Interviewer: A phenylalanine stands out among the leucines and prolines of this site, on a CheW-like domain-containing protein from Geoalkalibacter ferrihydriticus.

The target is: MIVAQDMKLVFRLGGMGFSVGVSHVLEILDCGFSDLVLGDAPLPRLSLGRIAHRGWDFEVFDGRRLFDLAPREGRSRLTVLVITVGESPFGLAVDRVQGIFPGSEFALRPLPPLLAAQEPFPLYQTLDVWRGEPLVVCDVARMMPVRGGL

The starting 92-residue minibinder is: MSKEQKIAEIRDLLLQIFFALLAIYAEIEDDDDDDEDEEELEKLFKQFIEEYKALKKSEKNEKKAKKIIKKIIEILKKMIEVLKKLIEKIFS

Backbone model:
Amino acid sequence: MIVAQDMKLVFRLGGMGFSVGVSHVLEILDCGFSDLVLGDAPLPRLSLGRIAHRGWDFEVFDGRRLFDLAPREGRSRLTVLVITVGESPFGLAVDRVQGIFPGSEFALRPLPPLLAAQEPFPLYQTLDVWRGEPLVVCDVARMMPVRGGL
Amino acid sequence: MSKEQKIAEIRDLLLQIFFALLAIYAEIEDDDDDDEDEEELEKLFKQFIEEYKALKKSEKNEKKAKKIIKKIIEILKKMIEVLKKLIEKIFS
Repeated sequence: MIVAQDMKLVFRLGGMGFSVGVSHVLEILDCGFSDLVLGDAPLPRLSLGRIAHRGWDFEVFDGRRLFDLAPREGRSRLTVLVITVGESPFGLAVDRVQGIFPGSEFALRPLPPLLAAQEPFPLYQTLDVWRGEPLVVCDVARMMPVRGGL
Repeated sequence: MSKEQKIAEIRDLLLQIFFALLAIYAEIEDDDDDDEDEEELEKLFKQFIEEYKALKKSEKNEKKAKKIIKKIIEILKKMIEVLKKLIEKIFS
């Protein structure tokens, strides 16, 4: 019996590094803001718009705002991680994808309990130490409530 | 780049430094004893969070933001000093 190690995708929001299990990532899209459909209604909080892709119609959220980081000025292109939580995918706009690496390269380190529940850190529960660098673990399940009345 | 945007980018960098220090602590934290230095470090973590929240609320006030940034840098320096003590105890 051989169990393949889970792969993790490493992405960046500015200089801040993040990891996410590849099993949660359906696809990586490169698109422009003009590819987002804004509709007639006001956008949900943190949304950049919607994408219709391969029979799915889903919101794309700004990763920098979701993780409470400085906004990115002057960009014309988006890198979008299509993330599934069960049957309802959403898009996460990131600055770049660094790559996909074996899970064995990552050392999971929970944050101290005093920090884990603190505002503004609802998404900063765990770190991965990867190649001597701290990455924030992107916990897809925890992102659902924080997407701001999605 | 606006001054508010620059302050926000500095805030992101300070958070990255903080996470690097947490990663160091996680690599050396394997001791079950009640250590004064560990207690001091956790107090400093709490102080960092309080000042980080204050910085975010003050990003539009350059004078106030600069004062808070200086406080955060001092807190980070103290964390480094405490981490050095903890490392010396473990490898002594």

How do they meet?

Designer: That residue is the target's Phe121, and the binder's first two helices lie across it and its neighbours. All structures and binding effects here are computational predictions, with no experimental measurement behind them. Each trial mutates the binder and is compared with the reference, the best design so far.

Interviewer: Binder Gln16, in helix 1, rests on target Gly15 and Met16. Ile49, in helix 2, meets target Leu115, Gln118 and Phe121. How would Q16R/I49V change engagement?

Designer: It strengthens predicted engagement, and both mutations enter the reference. Arg16 keeps its neighbours and adds a hydrogen bond to the target's Gly15 backbone, while Val49 lets go of Leu115. Arginine's reach may help, but the two effects can't be separated.

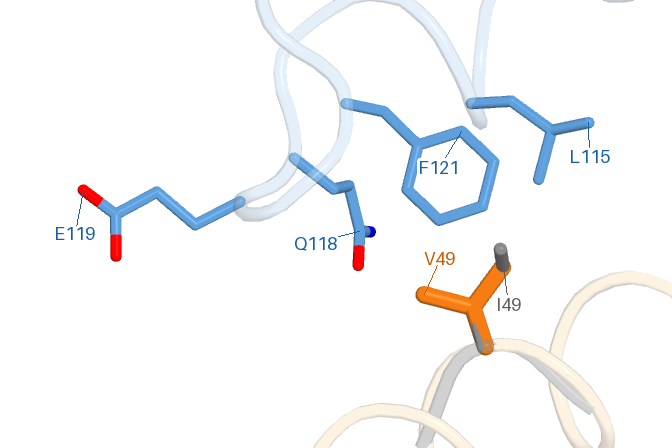
I49V beside target Leu115, Gln118, Glu119 and Phe121, with the old side chain gray, the new one orange and the target blue. Only one of the repeated predictions is pictured each time, with dashes for its possible hydrogen bonds; the discussion ignores those that don't recur across predictions.

Interviewer: Binder Ala26 touches target Arg109, and Phe45 touches target Pro112. In what direction, if any, would A26S/F45M move binding?

Designer: Predicted binding stays about where it is, and so does the reference. Ser26 still meets Arg109, and flexible Met45 reaches both Pro112 and target Leu114. Binder Lys53 loses a hydrogen bond to the target's Glu119 backbone, perhaps offsetting that.

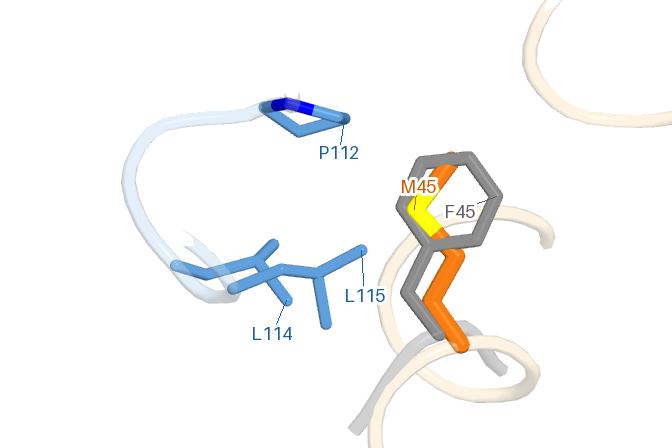
F45M with target Pro112, Leu114 and Leu115.

Interviewer: Binder Glu27 forms a salt bridge with target Arg109, and Glu42 grazes target Leu114. Does E27Q/E42R leave the target bound more firmly?

Designer: No, less firmly in the prediction. Gln27 offers Arg109 only a hydrogen bond, and Arg42 settles against Leu114. Binder Phe19 and Phe45 also lose touch with target Pro134 and Pro112, respectively, so the cost may extend beyond the charge pair.

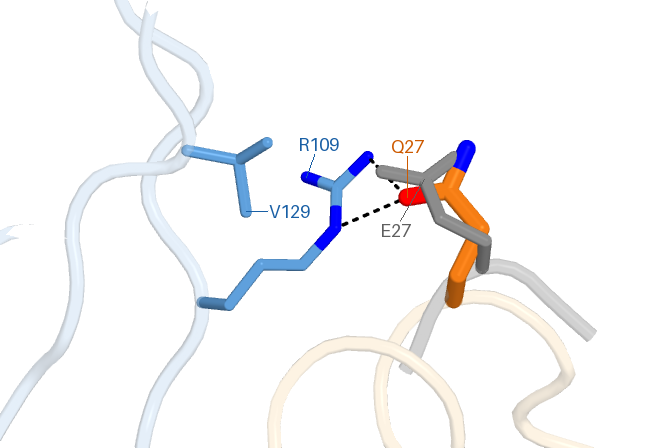
E27Q with target Arg109 and Val129.

Interviewer: Binder Phe18 lies on target Leu115 and Phe121, and Leu22 on target Pro112 and Leu115. Lys53 meets target Glu119 and Pro120, hydrogen-bonding to the former's backbone. Does F18Y/L22N/K53N sacrifice binding strength?

Designer: Yes, a great deal of predicted strength. No reliable bound arrangement emerges, leaving no new contacts to read. Polar groups at 18 and 22 would plausibly be costly to bury against this greasy surface, though the shortened side chain at 53 could contribute.

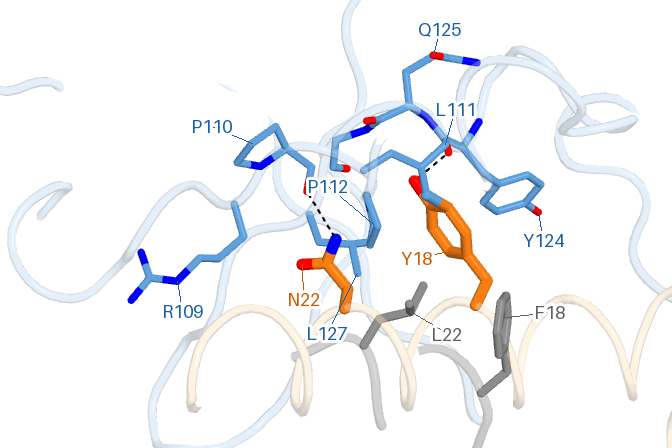
F18Y/L22N near target Leu111, Pro112, Tyr124 and Leu127.

Interviewer: Binder Asp12 sits against target Leu69 and Ala70, hydrogen-bonding to the latter's backbone. Arg16 bonds to target Gly15 and leans on Met16. Does D12E/R16A leave affinity intact?

Designer: No, computed affinity drops sharply. Glu12 keeps the backbone bond and gains a salt bridge with target Arg64, but Ala16 hardly reaches its partners. Binder Gln5, Ala8 and Tyr52 lose contacts too. A longer acid may displace the helix while alanine removes support.

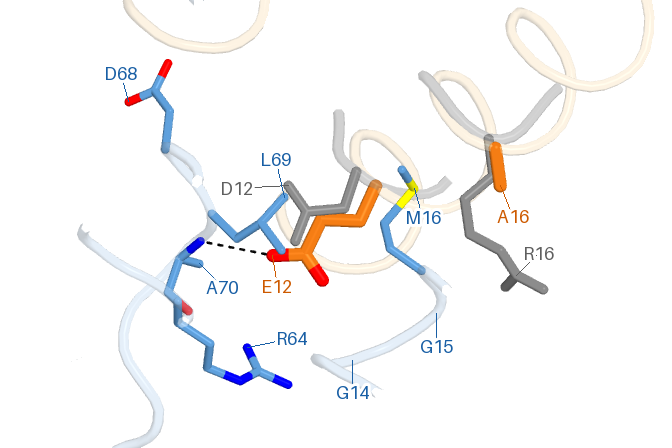
D12E/R16A with target Gly15, Met16, Arg64, Leu69 and Ala70.

Interviewer: Binder Leu15 nestles against target Met16 and Phe121, and Phe45 against target Pro112. What's the likely effect of L15F/F45W?

Designer: Likely a large loss in binding, as the prediction finds no convincing way to seat the binder. Enlarging two interface side chains at once may overcrowd the surface.

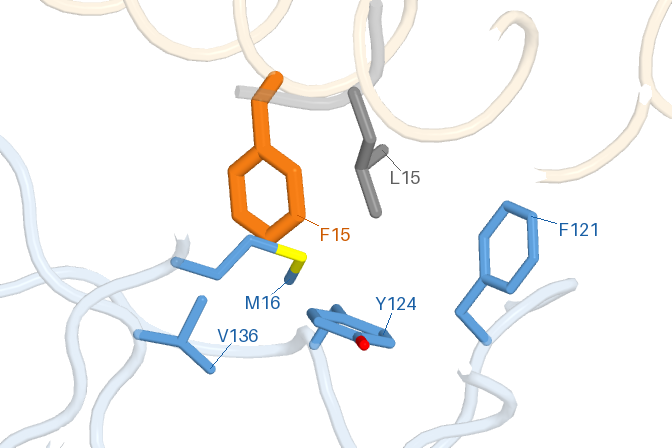
L15F with target Met16, Phe121, Tyr124 and Val136.

Interviewer: Binder Phe45 touches target Pro112, Lys46 touches target Leu114, and Ile80, in helix 3, has no lasting target contact. How would F45M/K46L/I80A change engagement?

Designer: Modelled engagement strengthens, and all three join the reference. Met45 spans Pro112 and Leu114, and Leu46 gives Leu114 a fully nonpolar partner. Binder Leu15 gains target Tyr124, although Leu22 and Tyr52 each shed a contact. Since F45M was neutral alongside A26S, K46L is an appealing explanation, but an indirect effect of Ala80 remains possible.

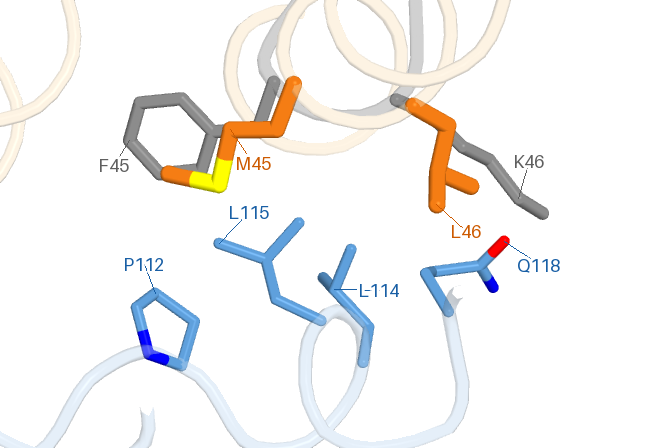
F45M/K46L with target Pro112, Leu114, Leu115 and Gln118.

Interviewer: Binder Phe19 sits among target Met16, Phe121, Tyr124, Leu127 and Val136. Ala26 and Glu27 both meet target Arg109. Which way, if any, would F19Y/A26I/E27S move binding?

Designer: Downward, by prediction. Tyr19 hydrogen-bonds to the Tyr124 backbone but leaves Met16 and Phe121. Ile26 still touches Arg109, while Ser27 loses the salt bridge. The hydroxyl may pull the ring from its nonpolar seat, though the other mutations could share the blame.

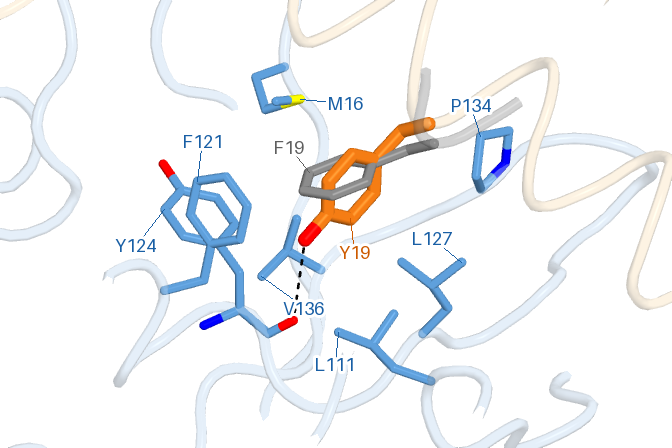
F19Y with target Met16, Phe121, Tyr124, Leu127 and Val136.

Interviewer: Binder Met1 brushes target Glu73, Leu15 contacts target Met16, Phe121 and Tyr124, and Arg16 holds target Gly15 and Met16. Is the target bound more firmly with M1L/L15R/R16Q?

Designer: No, far less firmly in the model. Leu1 stays marginal, and Gln16 loses Gly15. Arg15 keeps leucine's neighbours and hydrogen-bonds to the target's Asp68 backbone, but that probably doesn't repay placing a charge in a hydrophobic cluster.

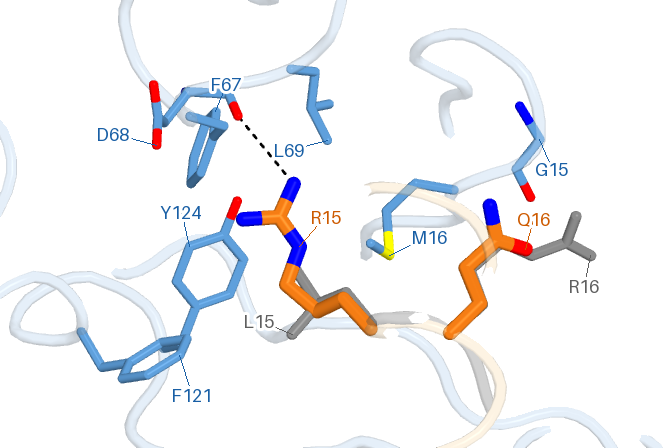
L15R/R16Q with target Gly15, Met16, Asp68, Phe121 and Tyr124.

Interviewer: Binder Leu15 occupies that same cluster, Leu22 now touches target Leu111, and Glu27 pairs with target Arg109. Does L15F/L22F/E27A sacrifice strength?

Designer: Yes, predicted strength is sacrificed. Phe15 keeps the same partners, Phe22 adds target Pro112 and Leu127, and Ala27 no longer holds Arg109. Extra bulk or the missing charge pair may outweigh the added packing. Phe15 can evidently be seated here, which suggests it wasn't solely responsible for the collapse with F45W.

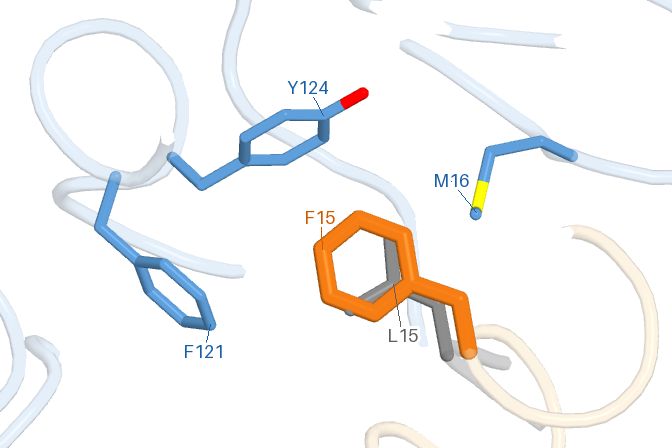
L15F with target Met16, Phe121 and Tyr124.

Interviewer: Binder Leu15 and Arg16 flank target Met16, with the arginine bonded to Gly15. Lys56 forms a salt bridge with target Asp68. Does L15T/R16F/K56L leave affinity intact?

Designer: No, expected affinity drops. Thr15 retains only Met16. Phe16 meets Met16 and target Pro134 but can't make arginine's hydrogen bond, and Leu56 gives up Asp68 to graze target Pro120. Each mutation removes something, so any could be responsible.

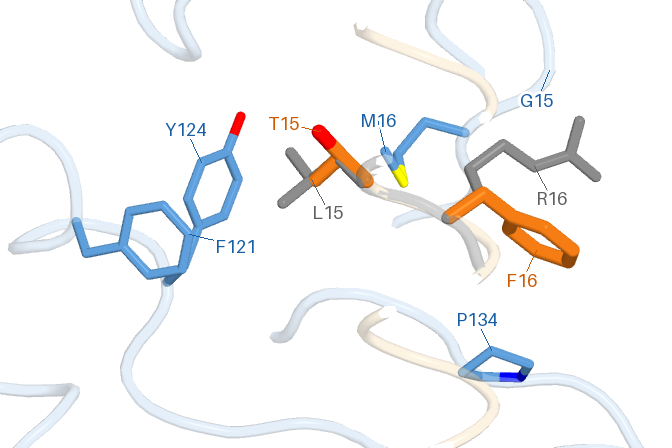
L15T/R16F with target Gly15, Met16, Phe121, Tyr124 and Pro134.

Interviewer: Binder Phe19 lies in the hollow lined by target Met16, Phe121, Tyr124, Leu127 and Val136, and Tyr52 rests on target Pro120. What's the likely effect of F19L/Y52H?

Designer: Likely a gain, according to the prediction, and both mutations pass into the reference. Leu19 keeps Met16, Tyr124 and Leu127, His52 has no steady partner, and binder Tyr25 picks up target Pro112. The contacts don't readily explain the gain. Smaller side chains may let the helices settle more comfortably.

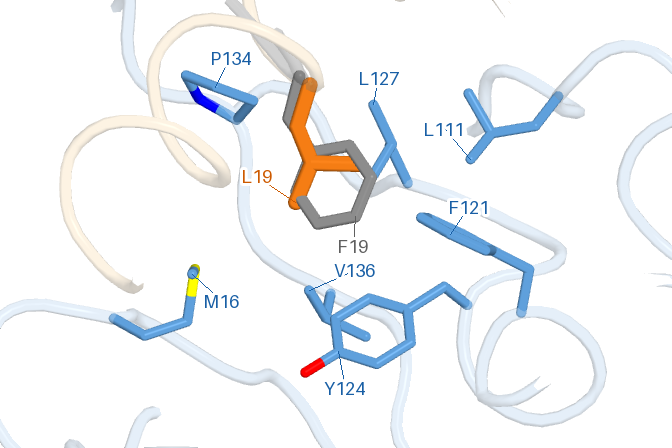
F19L with target Met16, Phe121, Tyr124, Leu127 and Val136.

Interviewer: Binder Ile28, in helix 1, and Glu74, in helix 3, make no regular contact with the target. How would I28V/E74K change engagement?

Designer: Computed engagement is essentially unchanged, and the reference stays. Neither replacement engages the target, so the trimming and charge reversal probably go unfelt at the interface.

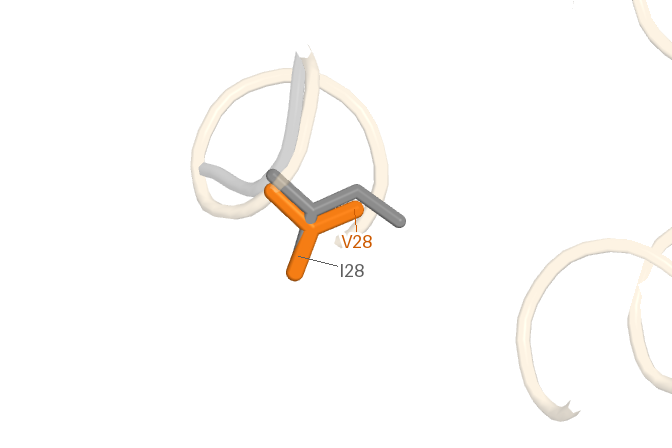
I28V, with no target residue near enough to draw.

Interviewer: Binder Ala20 just skims target Pro134, while loop residue Glu29 and helix 3's Glu81 have no steady target partner. Where would A20G/E29K/E81K move binding?

Designer: In no real direction, by prediction. Gly20 still skims Pro134, and neither lysine finds a partner. The alanine's methyl group seems to contribute little.

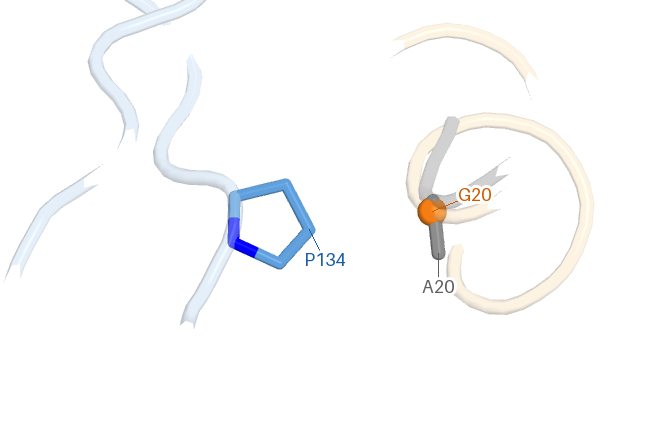
A20G beside target Pro134.

Interviewer: Binder Ser2 has no lasting target contact, and Leu19 presses on target Met16, Tyr124 and Leu127. Would S2H/L19A hold the target more firmly?

Designer: No, the modelled hold is much weaker. His2 remains uninvolved, and Ala19 loses all of leucine's partners, touching only target Pro134. That points to position 19, where leucine seems to fill a hollow that alanine leaves empty.

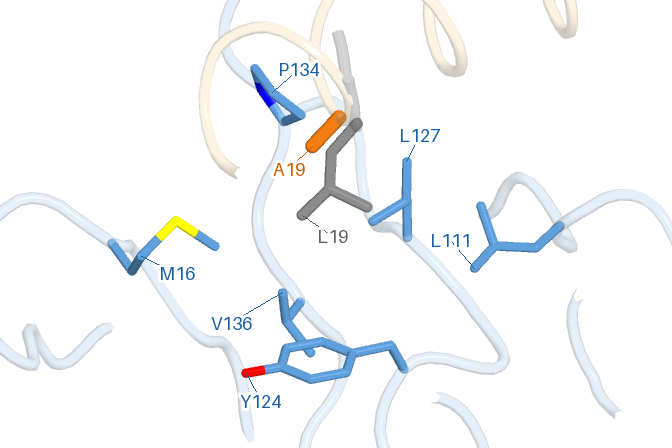
L19A with target Met16, Tyr124, Leu127 and Pro134.

Interviewer: Binder Leu15 contacts target Met16, Phe121 and Tyr124. Tyr25 covers target Pro112, and Glu27 bridges to target Arg109. Does L15V/Y25A/E27R sacrifice strength?

Designer: No, predicted strength is roughly preserved, though the reference stands. Val15 keeps Met16 and Phe121, Ala25 leaves Pro112, and Arg27 puts a like charge near Arg109. New contacts from binder Leu19, Met45 and His52 may compensate. The salt bridge is apparently dispensable here, which cautions against blaming earlier losses on position 27 alone.

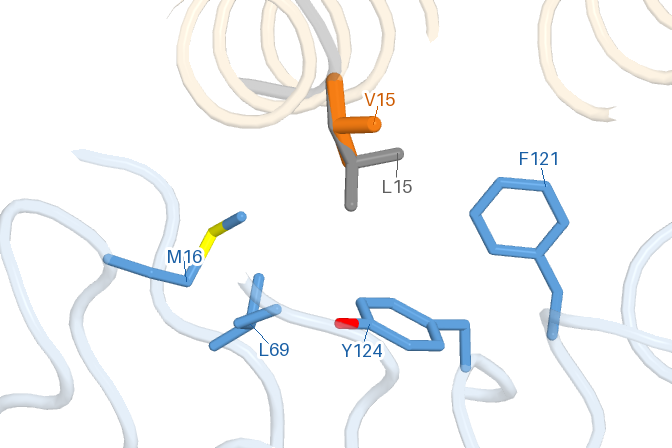
L15V with target Met16, Leu69, Phe121 and Tyr124.

Interviewer: Binder Asp30, in a loop, and Glu50, in helix 2, don't consistently touch the target. Does D30T/E50K leave affinity intact?

Designer: Yes, computed affinity is about the same, with no change of reference. Neither replacement engages the target, and small contact shifts at binder Leu19 and Lys53 appear to matter little.

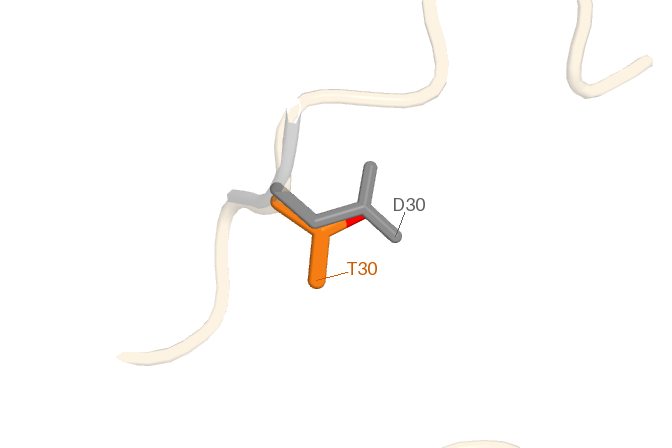
D30T, with no target residue close enough to show.

Interviewer: Binder Ala20 lies at the fringe of target Pro134, and Ala26 against target Arg109. What's the likely effect of A20G/A26S?

Designer: Likely no real change in predicted binding, so neither is kept. Both contacts persist, consistent with edge positions that accept various small side chains.

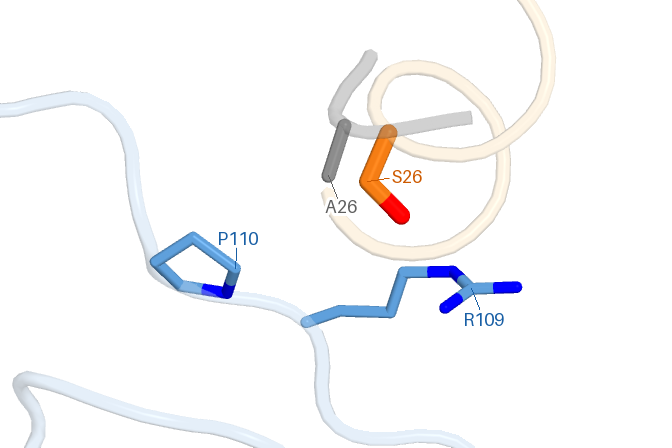
A26S with target Arg109 and Pro110.

Interviewer: Which design comes out best overall?

Designer: The one carrying Q16R/F19L/F45M/K46L/I49V/Y52H/I80A. It is predicted to bind far better than the start, with a confidently modelled interface.

Its sequence is: MSKEQKIAEIRDLLLRIFLALLAIYAEIEDDDDDDEDEEELEKLMLQFVEEHKALKKSEKNEKKAKKIIKKIIEILKKMAEVLKKLIEKIFS

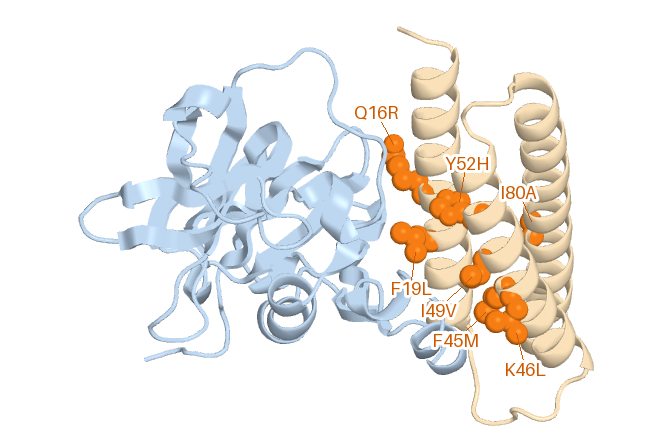
The final complex, with the target pale blue, the binder pale orange and the side chains that differ from the start as orange spheres.

Interviewer: What does this target want from a binder?

Designer: The predictions favor a nonpolar centre of moderate bulk. Binder positions 15, 18, 19 and 22 cover target Met16, Leu111, Leu115, Phe121, Tyr124 and Leu127. Leucine suits 15, 19 and 22, with valine tolerated at 15 and phenylalanine retained at 18. From helix 2, Met45, Leu46 and Val49 extend that cover over target Pro112, Leu114 and Phe121.

Around it, they favor polar side chains of suitable reach: binder Asp12 at the target's Ala70 backbone, and Arg11 and Lys56 at target Asp68. Binder Arg16 belongs to the best design, though its bond to target Gly15 doesn't persist there. Glu27 complements target Arg109 but seems negotiable.

Most of these preferences are inferred from combined mutations. With that caution, the predictions argue against charged or polar groups in the centre, enlarging several interface residues together, and shrinking position 19 to alanine, and they offer little reward for changing charges away from the interface.